# Recognition of a DUF1877 Family Protein by a Helical Minibinder

The target is a DUF1877 family protein from Eubacteriales, possibly a single domain of it.

Target sequence: MIANYFIIDDFLLKQLNNNNLYSKIEYMLDNDDIYPCCDIDTIWNGLYFLISSKENPIYNKDVFEDYAKSAFIFGDITFNTQEYASYVKKDEIPKILKEIEKININDFNFDPKVFDENKIFPNMWLKEDKDILFEEIEMAFDELKEFFIQANNENKNILITIM

Starting minibinder, 67 residues: SFEEVEELIDRLRAKGKMSDEQAEQLHSIVQFFKESVADLDDPDDAEQQENAYVTLLLAQLARFVRR

Structure prediction before any mutation:
């Protein structure tokens, strides 16, 4: 499951529905010279687990109590589709960035054993070099934050897919 | 667990926070995810894949819980 983020204007957002969503996403991926895209691959679960203060996402409290972190990774408003898709309205992006800009990824204690014990997707945390894994998390955080900054500067929305 | 997600869906439906149609659609999605996990060969991959799906389902349910 790979997380992709798209900057989309209000016109495109209003056109999206459960029937056309998948075909529009494929079109945007094939036309990345027109439609800005940020791909953080499979690291989305690990990134969220690291920044959400160690609580299991299944427990619910962190998802509901920390809107900015949840919306940054998973979006705010979901489509009712088998493949995960959501969006963040442009008006919410400044609120999200205000909280995300407070995060220094290096303040977190990355322990691959904890990630594996909590069954964080994908099954790689004990199979790969921990310094490489942390670098991937840090790069994903920085790239996604800059992508939200870009969307905010353009006064546009973000569409999110995890599939 | 998927069972905990199904219980949450049923509670939200019972409280009127979710329509019957929305609840049925979400239960169908849960069954699809269960089948996807059951097709995996490695048990360790299955647990992490289940956790990923449950995480996505909880993110999808968050708007019904916040209201």
């Amino acid at each position: 499951m790979i997380a992709n983020y798209f900057i989309i204007d209000d016109f495109l957002l209003k056109q999206l529905n459960n029937n056309n969503l998948y075909s529009k996403i494929e079109y945007m991926l094939d036309n990345d010279d027109i439609y800005p895209c940020c791909d953080i691959d499979t690291i989305w679960n690990g990134l969220y687990f690291l920044i959400s203060s160690k609580e299991n996402p299944i427990y619910n409290k962190d998802v509901f109590e920390d809107y900015a972190k949840s919306a940054f990774i998973f979006g705010d408003i979901t489509f009712n589709t088998q493949e995960y898709a959501s969006y963040v309205k442009k008006d919410e992006i400044p609120k999200i960035l205000k909280e995300i800009e407070k995060i220094n990824i290096n303040d977190f204690n990355f322990d691959p054993k904890v990630f594996d014990e909590n069954k964080i997707f994908p099954n790689m945390w004990l199979k790969e070099d921990k310094d490489i894994l942390f670098e991937e998390i840090e790069m994903a955080f920085d790239e996604l934050k800059e992508f939200f900054i870009q969307a905010n500067n353009e006064n546009k929305n973000i569409l999110i897919t995890i599939m | 667990s998927f069972e905990e997600v199904e219980e949450l869906i049923d509670r939200l439906r019972a409280k009127g926070k979710m329509s019957d149609e929305q609840a049925e659609q979400l239960h169908s999605i849960v069954q699809f995810f269960k089948e996807s996990v059951a097709d995996l060969d490695d048990p360790d991959d299955a647990e992490q894949q289940e956790n990923a799906y449950v995480t996505l389902l909880l993110a999808q349910l968050a708007r019904f819980v916040r209201r």

All structures here are computed models, and each change in binding is judged from a model's confidence in the interface, not from a laboratory measurement.

## Along Helix 3

The first mutant combines D44G, Q48N, A52E and Y53F, all on the binder's helix 3. It is computed to be strongly unfavorable, and the starting design is kept. There, Gln48 packs against the target's Lys119, Ile120 and Asn123 and hydrogen-bonds to the backbone of Asn123. Ala52 lies against the target's Trp44 and Phe121, Tyr53 rests on its Met1, and Asp44 only grazes Asn123. The mutant has no reliable modelled placement, so its new contacts cannot be read. A charged Glu52 probably suits the aromatic surroundings poorly, but the four mutations are not separated.

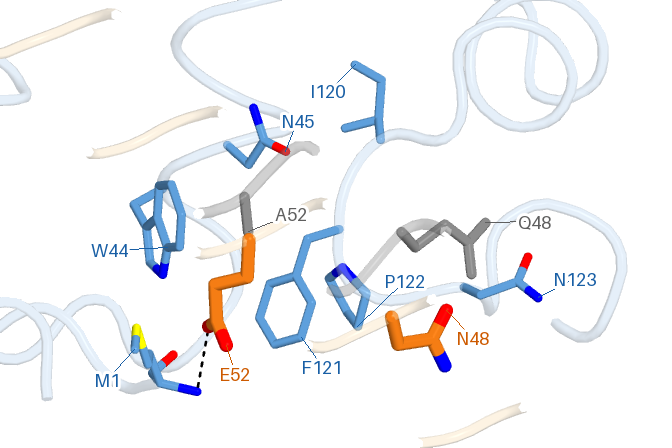
Close-up of Q48N and A52E, with the old side chains in gray, the new ones in orange and target residues including Trp44, Phe121 and Asn123 in blue. In every panel, a dashed line is a polar contact in that particular model; only those that persist from model to model count as bonds in the text.

The second mutant carries Q25K on helix 2 with V54I, L56M and A62Y on helix 3. It ranks worse than the best design so far, still the starting one. Leu56 sits among the target's Trp44, Phe74, Tyr84 and Ile162; Met56 keeps all four and adds Met1. Lys25 packs on Asn80, which Gln25 only grazed, while residue 54 touches nothing steadily in either form. At position 62, however, packing on the target's Phe64 gives way to slight contact with Asp66 and Tyr67. Contacts made by the binder's Phe33, Asp45 and Gln49 also disappear. Tyrosine may be too bulky at position 62, though the group of mutations leaves this open.

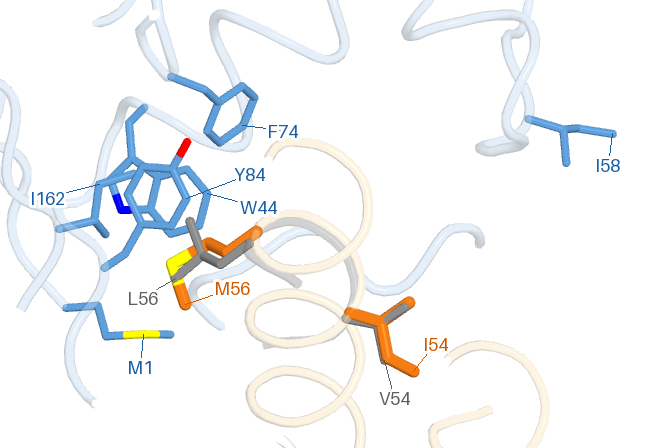
Close-up of L56M and V54I beside the target's Met1, Trp44, Ile58, Phe74, Tyr84 and Ile162.

Next come E47P, L56F, L58G and A59S, again on helix 3. The modelled interface deteriorates greatly, and the mutant is set aside. Before the change, Glu47 forms a salt bridge with the target's Lys119, Leu58 packs on Ile58, and Ala59 packs on Phe74 and Tyr84. Leu56 fills the space between Trp44, Phe74, Tyr84 and Ile162. No dependable arrangement replaces these contacts. Proline and glycine both tend to disturb helices, a likely contributor, but the individual effects cannot be told apart.

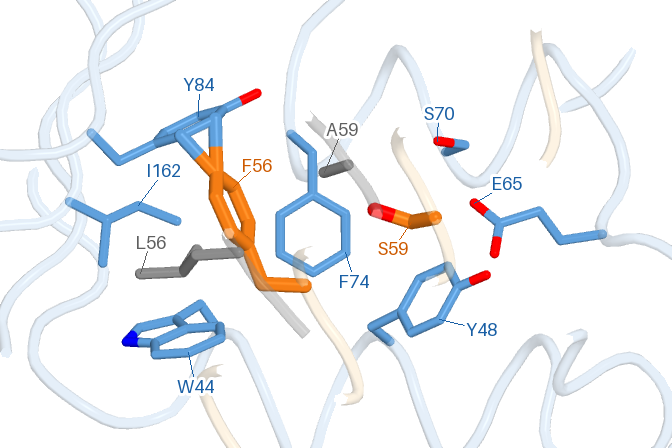
Close-up of L56F and A59S near the target's Trp44, Phe74, Tyr84 and Ile162.

Another mutant joins F32I on helix 2 to A52L, L58I and R66K on helix 3. The predicted effect is strongly negative, so the starting design stays in place. Phe32 originally packs on the target's Gln82, Ala52 on Trp44 and Phe121, and Leu58 on Ile58. Arg66 makes only light contact around Phe64, Tyr67 and Asp76. The new side chains have no trustworthy modelled positions. Leucine is larger than alanine and may crowd position 52; R66K at least preserves the positive charge.

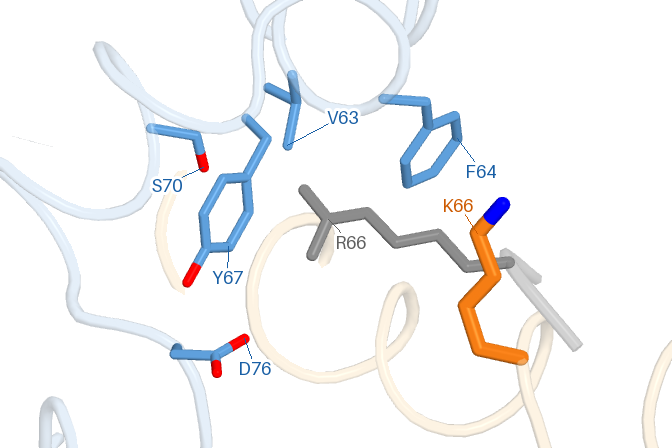
Close-up of R66K, laid onto the earlier design's pose, with the target's Val63, Phe64, Tyr67, Ser70 and Asp76.

L8V on helix 1, D42Q in the loop before helix 3 and Q49E on helix 3 are tested together. The mutant ranks about level with the best design so far and is not carried forward. Positions 8 and 42 have no steady target contact before or after. Glu49 still packs on the target's Phe121, as Gln49 did. Nearby, the binder's Gln48 gains packing on Phe121 and Pro122 but loses its hydrogen bond to the backbone of Asn123, while Ala52 gains Met1. These modest exchanges may offset one another.

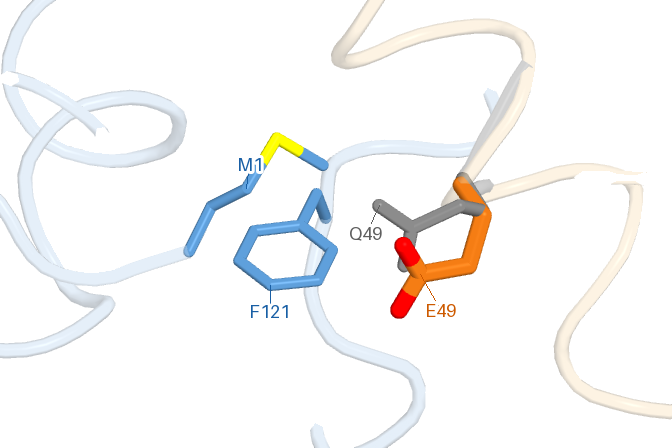
Close-up of Q49E beside the target's Met1 and Phe121.

Q48V, L58I and A62R follow, all on helix 3. Their combined predicted effect is close to neutral, and the starting design is retained. Val48 keeps packing on the target's Lys119 and Asn123 and adds Phe121 and Pro122, but loses Ile120 and the backbone hydrogen bond. Ile58 gives up the contact with the target's Ile58. Arg62 exchanges packing on Phe64 for hydrogen bonds to Tyr48 and Ser70, and the binder's Gln60 gains one to Asn80. Polar gains at one end may balance polar and packing losses elsewhere.

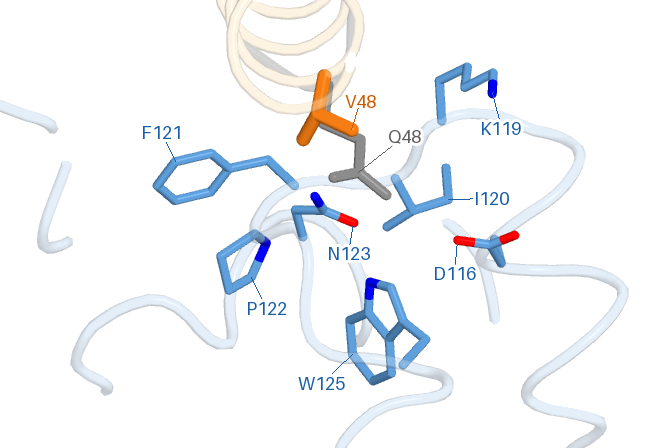
Close-up of Q48V among target residues including Lys119, Phe121, Pro122 and Asn123.

## The Target Segment from Thr78 to Tyr84

This mutant brings together S36L on helix 2 with D44E and Q60R on helix 3. It is computed to be favorable and becomes the best design so far, with all three mutations carried forward. Gln60 packs on the target's Thr78 and hydrogen-bonds to the backbone of Phe79. Arg60 reaches the backbones of Phe79, Thr81, Gln82 and Glu83, and packs on Tyr84. Glu44 packs on Asn123 but brings its negative charge near Asp116; Leu36 makes no steady target contact. Arginine's longer, more polar side chain plausibly helps, although the trio does not isolate it.

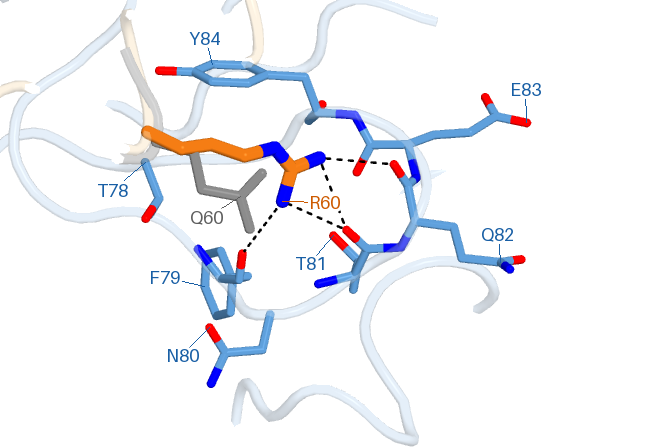
Close-up of Q60R along the target's Thr78, Phe79, Asn80, Thr81, Gln82, Glu83 and Tyr84.

F32Y and F33W on helix 2 are now paired with E44N and L58V on helix 3. The mutant ranks worse, and none of the four is kept. Tyr32 packs on the target's Gln82 just as Phe32 did, and Trp33 grazes that residue no more firmly than Phe33. Asn44 avoids the like charge of Asp116 but loses its packing on Asn123. Val58 still packs on Phe64, while the binder's Arg66 loses Tyr67. The contact changes are small, and they do not show which mutation matters most.

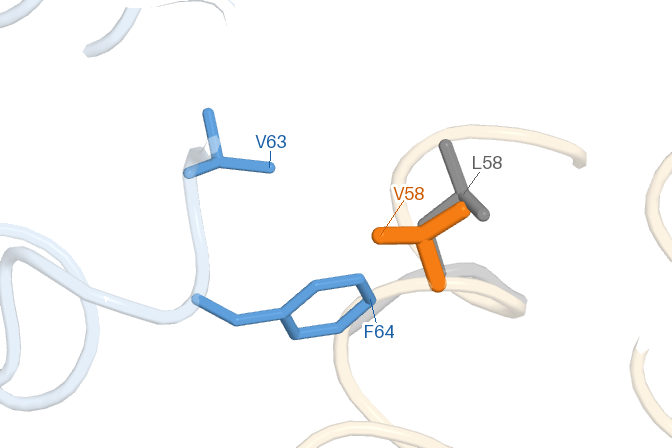
Close-up of L58V beside the target's Val63 and Phe64.

With E44A, E47F and R60I, all on helix 3, the modelled interface deteriorates sharply. The best design so far is unchanged. Ile60 packs on the target's Thr78 and Tyr84 but cannot replace Arg60's hydrogen bonds to four backbone positions. Phe47 stays packed on Lys119 without the salt bridge of Glu47, and Ala44 only skims Asn123. The binder's Ala59 also loses contact with Phe64. Losing polar reach at position 60 is a reasonable partial explanation, with the other two mutations as possible contributors.

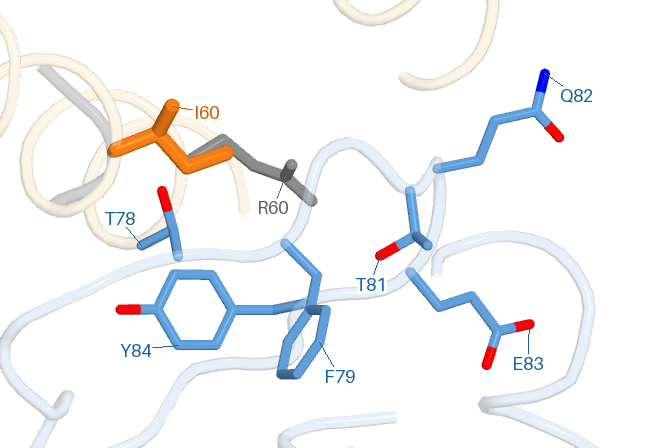
Close-up of R60I near the target's Thr78, Phe79, Thr81, Gln82, Glu83 and Tyr84.

## The Middle of Helix 3

E47Q, T55L, L56W and R63Y make up the next mutant. It shows a large predicted loss and is not adopted. In the best design so far, Thr55 packs on the target's Phe74, and Leu56 on Trp44, Phe74, Tyr84 and Ile162. Glu47 pairs with Lys119, while Arg63 merely approaches Ile77. The model gives the altered binder no secure placement. Enlarging two adjacent side chains, at positions 55 and 56, may overfill this packed region, but that remains an inference from a combined change.

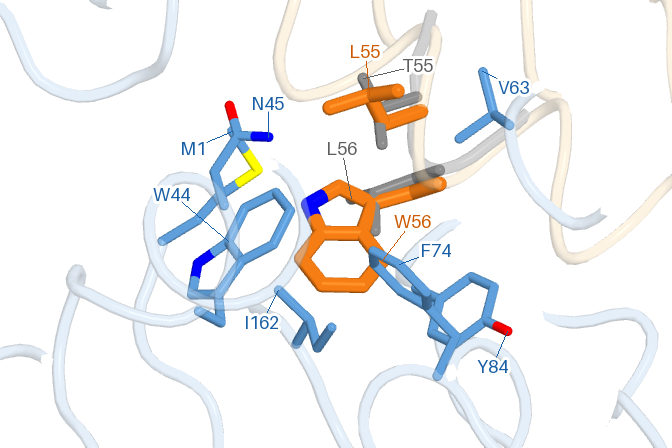
Close-up of L56W and T55L, laid onto the earlier design's pose, near the target's Trp44, Phe74, Tyr84 and Ile162.

A59P stands alone in the following mutant. It is computed to be strongly unfavorable, and Ala59 is retained. Alanine packs here on the target's Phe64, Phe74 and Tyr84; proline keeps the last two. Farther along the helix, Asp45 loses its hydrogen bond to Asn123, Asn51 loses its bond to the backbone of Lys119, and Gln48 no longer packs on Ile120. Since proline disrupts regular helices, a disturbed helix 3 would fit losses this far from the mutation.

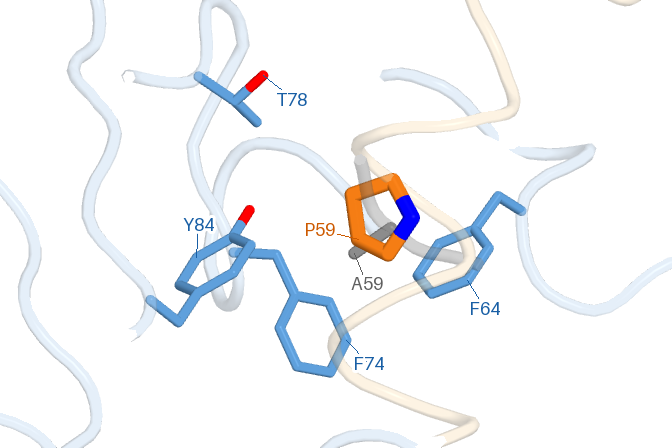
Close-up of A59P beside the target's Phe64, Phe74, Thr78 and Tyr84.

The next mutant has I29E and F33M on helix 2, plus A52I and R60S on helix 3. It ranks worse and is left behind. Glu29 gives up Ile29's packing on the target's Gln82, and Met33 has no steady contact. Ile52 gains Met1 but loses Trp44. Ser60 barely reaches Thr78 and Tyr84, with none of arginine's backbone hydrogen bonds. A new salt bridge between the binder's Arg66 and Asp76 accompanies these losses, as does lost contact from Asp45 and Gln48. Serine is probably too short for position 60, though its share of the loss is unknown.

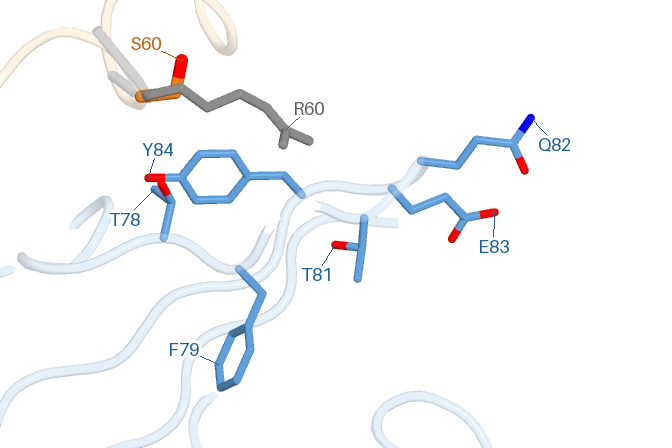
Close-up of R60S near the target's Thr78, Phe79, Thr81, Gln82, Glu83 and Tyr84.

## Helix 2 and the Start of Helix 3

F32Y now appears by itself on helix 2. The mutant ranks better and becomes the best design so far, so Tyr32 is carried forward. Both phenylalanine and tyrosine pack on the target's Gln82, but Tyr32 also hydrogen-bonds to Glu83. The added hydroxyl plausibly accounts for the predicted gain: it retains the aromatic ring while supplying a polar partner. In the earlier combination with F33W, E44N and L58V, that hydrogen bond was absent.

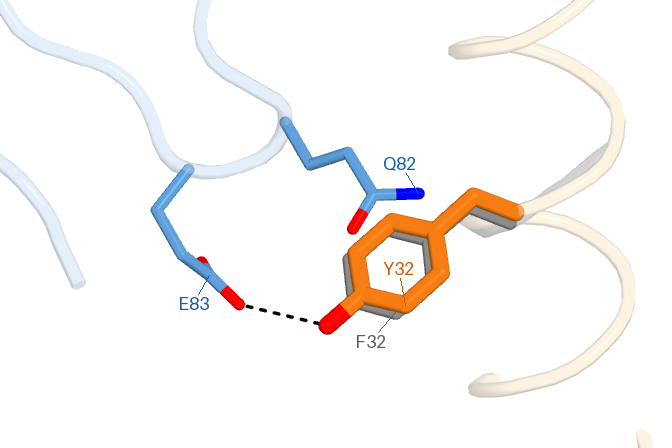
Close-up of F32Y beside the target's Gln82 and Glu83.

Q48S is likewise a single mutation, near the start of helix 3. Its predicted effect is about neutral, and the best design so far keeps Gln48. Glutamine packs on the target's Lys119, Ile120 and Asn123. The smaller serine retains only Asn123 as a packing partner, but hydrogen-bonds to that residue's backbone. A polar contact gained for packing lost is a plausible balance.

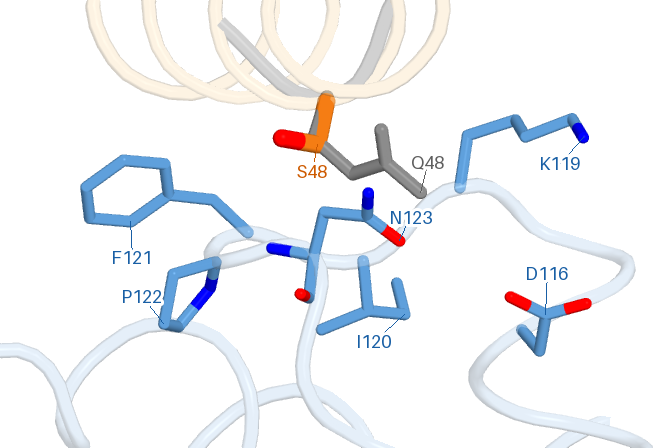
Close-up of Q48S near the target's Asp116, Lys119, Ile120, Phe121, Pro122 and Asn123.

## Around Leu56 and Arg60

D45E, L56A and R60V are combined on helix 3. The mutant is predicted to be far worse, and all three are dropped. Leu56 had its four nonpolar and aromatic neighbors, Trp44, Phe74, Tyr84 and Ile162, while Arg60 bonded to the backbones of Phe79, Thr81 and Gln82. Asp45 only grazed Asn123. The variant's placement is too uncertain to supply replacement contacts. Alanine offers less nonpolar surface than leucine, and valine lacks arginine's polar group; either loss may contribute.

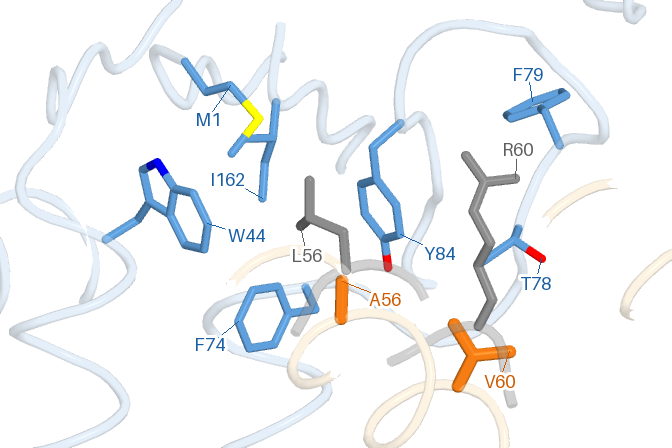
Close-up of R60V and L56A near target residues including Trp44, Phe74, Thr78, Tyr84 and Ile162.

L56S, R60Y and R66Y also fall on helix 3. Together they bring a large predicted loss, leaving the best design so far in place. They replace Leu56 in its nonpolar setting, Arg60 beside the target's backbone, and Arg66 where it packs on Tyr67. No firm contacts can be assigned to the new side chains. Small, polar Ser56 is likely a poor substitute for leucine, but the two arginine replacements may matter as well.

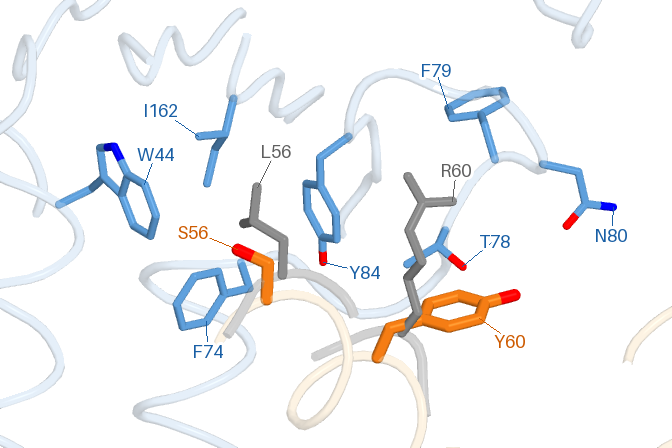
Close-up of R60Y and L56S, laid onto the earlier design's pose, near target residues including Trp44, Phe74, Thr78 and Tyr84.

I29T and F33Q on helix 2 accompany L56R on helix 3. The modelled interface deteriorates, and the mutant is not adopted. Thr29 has the same faint contacts as Ile29, and Gln33 gains a hydrogen bond to the backbone of Gln82. Arg56 forms a salt bridge with the target's Glu83 and bonds to the backbone of Ile162, yet loses Trp44 and Phe74. The binder's Arg60 also shifts toward Asn80, losing bonds to Phe79 and Gln82. New polar contacts apparently do not repay the lost packing, though L56R is not tested alone.

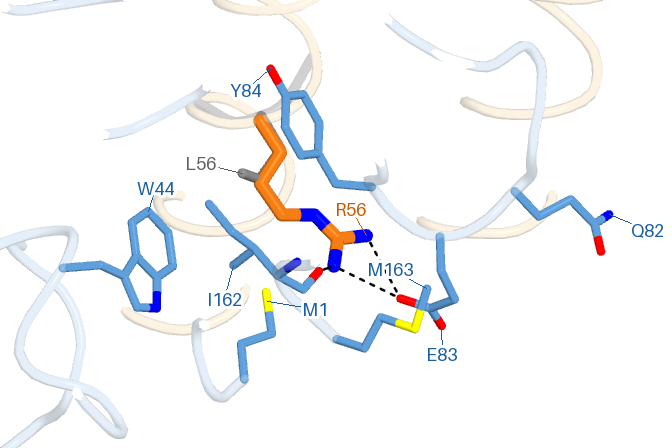
Close-up of L56R near target residues including Met1, Trp44, Glu83, Tyr84 and Ile162.

## Contacts Shared by Helices 2 and 3

F33Y on helix 2 joins E47A, Q48S and L58Y on helix 3. The mutant is computed to be favorable and becomes the best design so far, carrying all four forward. Tyr33 hydrogen-bonds to the backbone of the target's Gln82, where Phe33 made only slight contact. Tyr58 packs on Phe64, a contact Leu58 lacked in the preceding best design. Ala47 gives up the salt bridge with Lys119 but still packs on it. Ser48 packs on Phe121 and Asn123 and bonds to the latter's backbone. Since Q48S alone was neutral, the two tyrosines are plausible contributors, but the gain belongs to the combination.

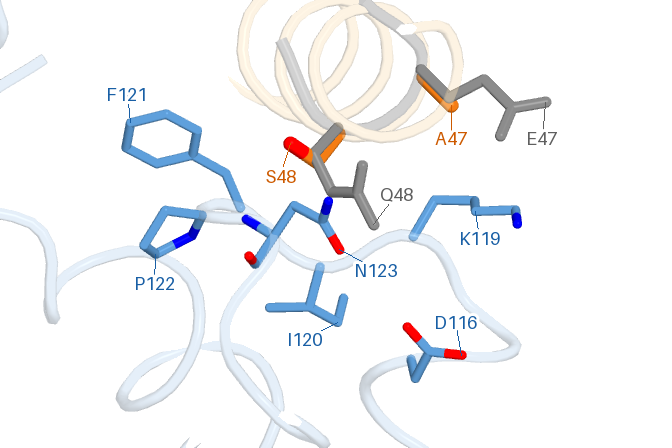
Close-up of Q48S and E47A near target residues including Lys119, Ile120, Phe121 and Asn123.

L8G on helix 1, Y32F on helix 2, and L56W and R66M on helix 3 form the next mutant. It ranks far worse and is rejected. Phe32 still packs on the target's Gln82 but loses the hydrogen bond to Glu83. Trp56 adds Met1 and Glu83 while losing Phe74. Met66 packs on Phe64 and Tyr67 without Arg66's bond to the backbone of Phe64, and the binder's Arg63 loses its salt bridge with Asp76. Lost polar contacts may outweigh the added packing, but no single mutation can be blamed.

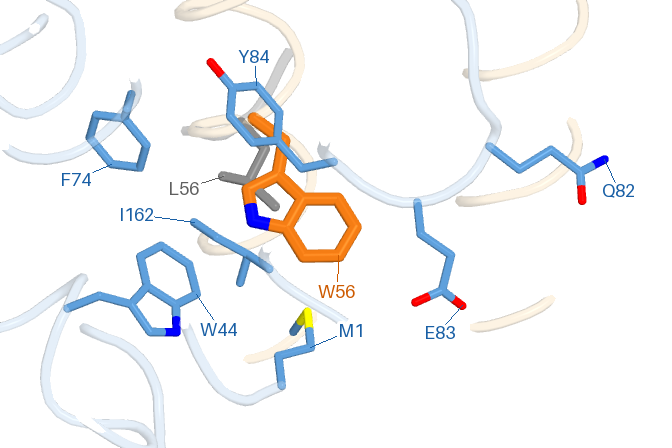
Close-up of L56W near the target's Met1, Trp44, Phe74, Gln82, Glu83, Tyr84 and Ile162.

The overall best design is therefore the mutant that added F33Y, E47A, Q48S and L58Y. It also carries S36L, D44E, Q60R and F32Y, and is predicted to be far better than the starting design, with a confidently modelled interface.

Final design: SFEEVEELIDRLRAKGKMSDEQAEQLHSIVQYYKELVADLDDPEDAASQENAYVTLLYARLARFVRR

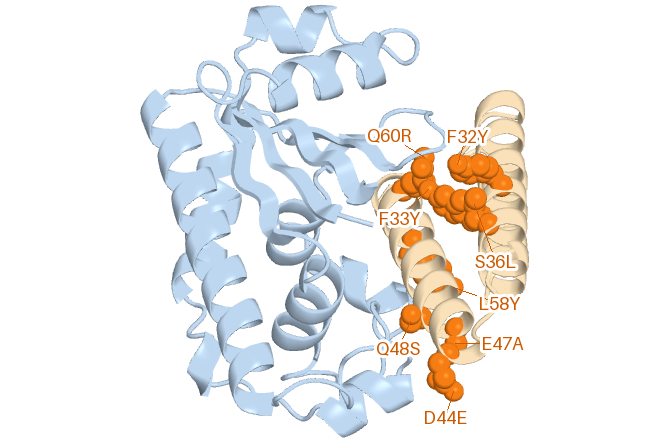
The whole final complex, with the target in pale blue, the binder in pale orange and the side chains that differ from the start as orange spheres.

## What This Target Wants from a Binder

The predictions favor a helix 3 with a nonpolar center and polar contacts around it. Leucine at position 56 suits the target's Trp44, Phe74, Tyr84 and Ile162: methionine, phenylalanine, tryptophan, alanine, serine and arginine all appear in worse-ranked mutants, though never alone. Alanine is the safest choice at 52, where glutamate, leucine and isoleucine accompany losses, and at 59, where proline alone is strongly unfavorable.

Position 60 favors a long, polar side chain. Arginine, which can reach the backbone between Phe79 and Glu83, arrives with a gain, while isoleucine, serine, valine and tyrosine accompany losses. Arginine also looks worth keeping at 66, since lysine, tyrosine and methionine occur only in much worse mutants. These comparisons all involve combined changes.

On helix 2, tyrosine at 32 has the clearest support: alone, it keeps the packing on Gln82, adds a bond to Glu83 and ranks better. Tyrosine at 33 is promising but was tested only in company. Position 48 is more tolerant, with serine about equal to glutamine. The salt bridge from position 47 to Lys119 seems dispensable in the final setting, where alanine is accepted. The predictions therefore advise against proline within helix 3, against trading the packing at 56 for charge, and against giving up the polar reach at 60 for nonpolar bulk.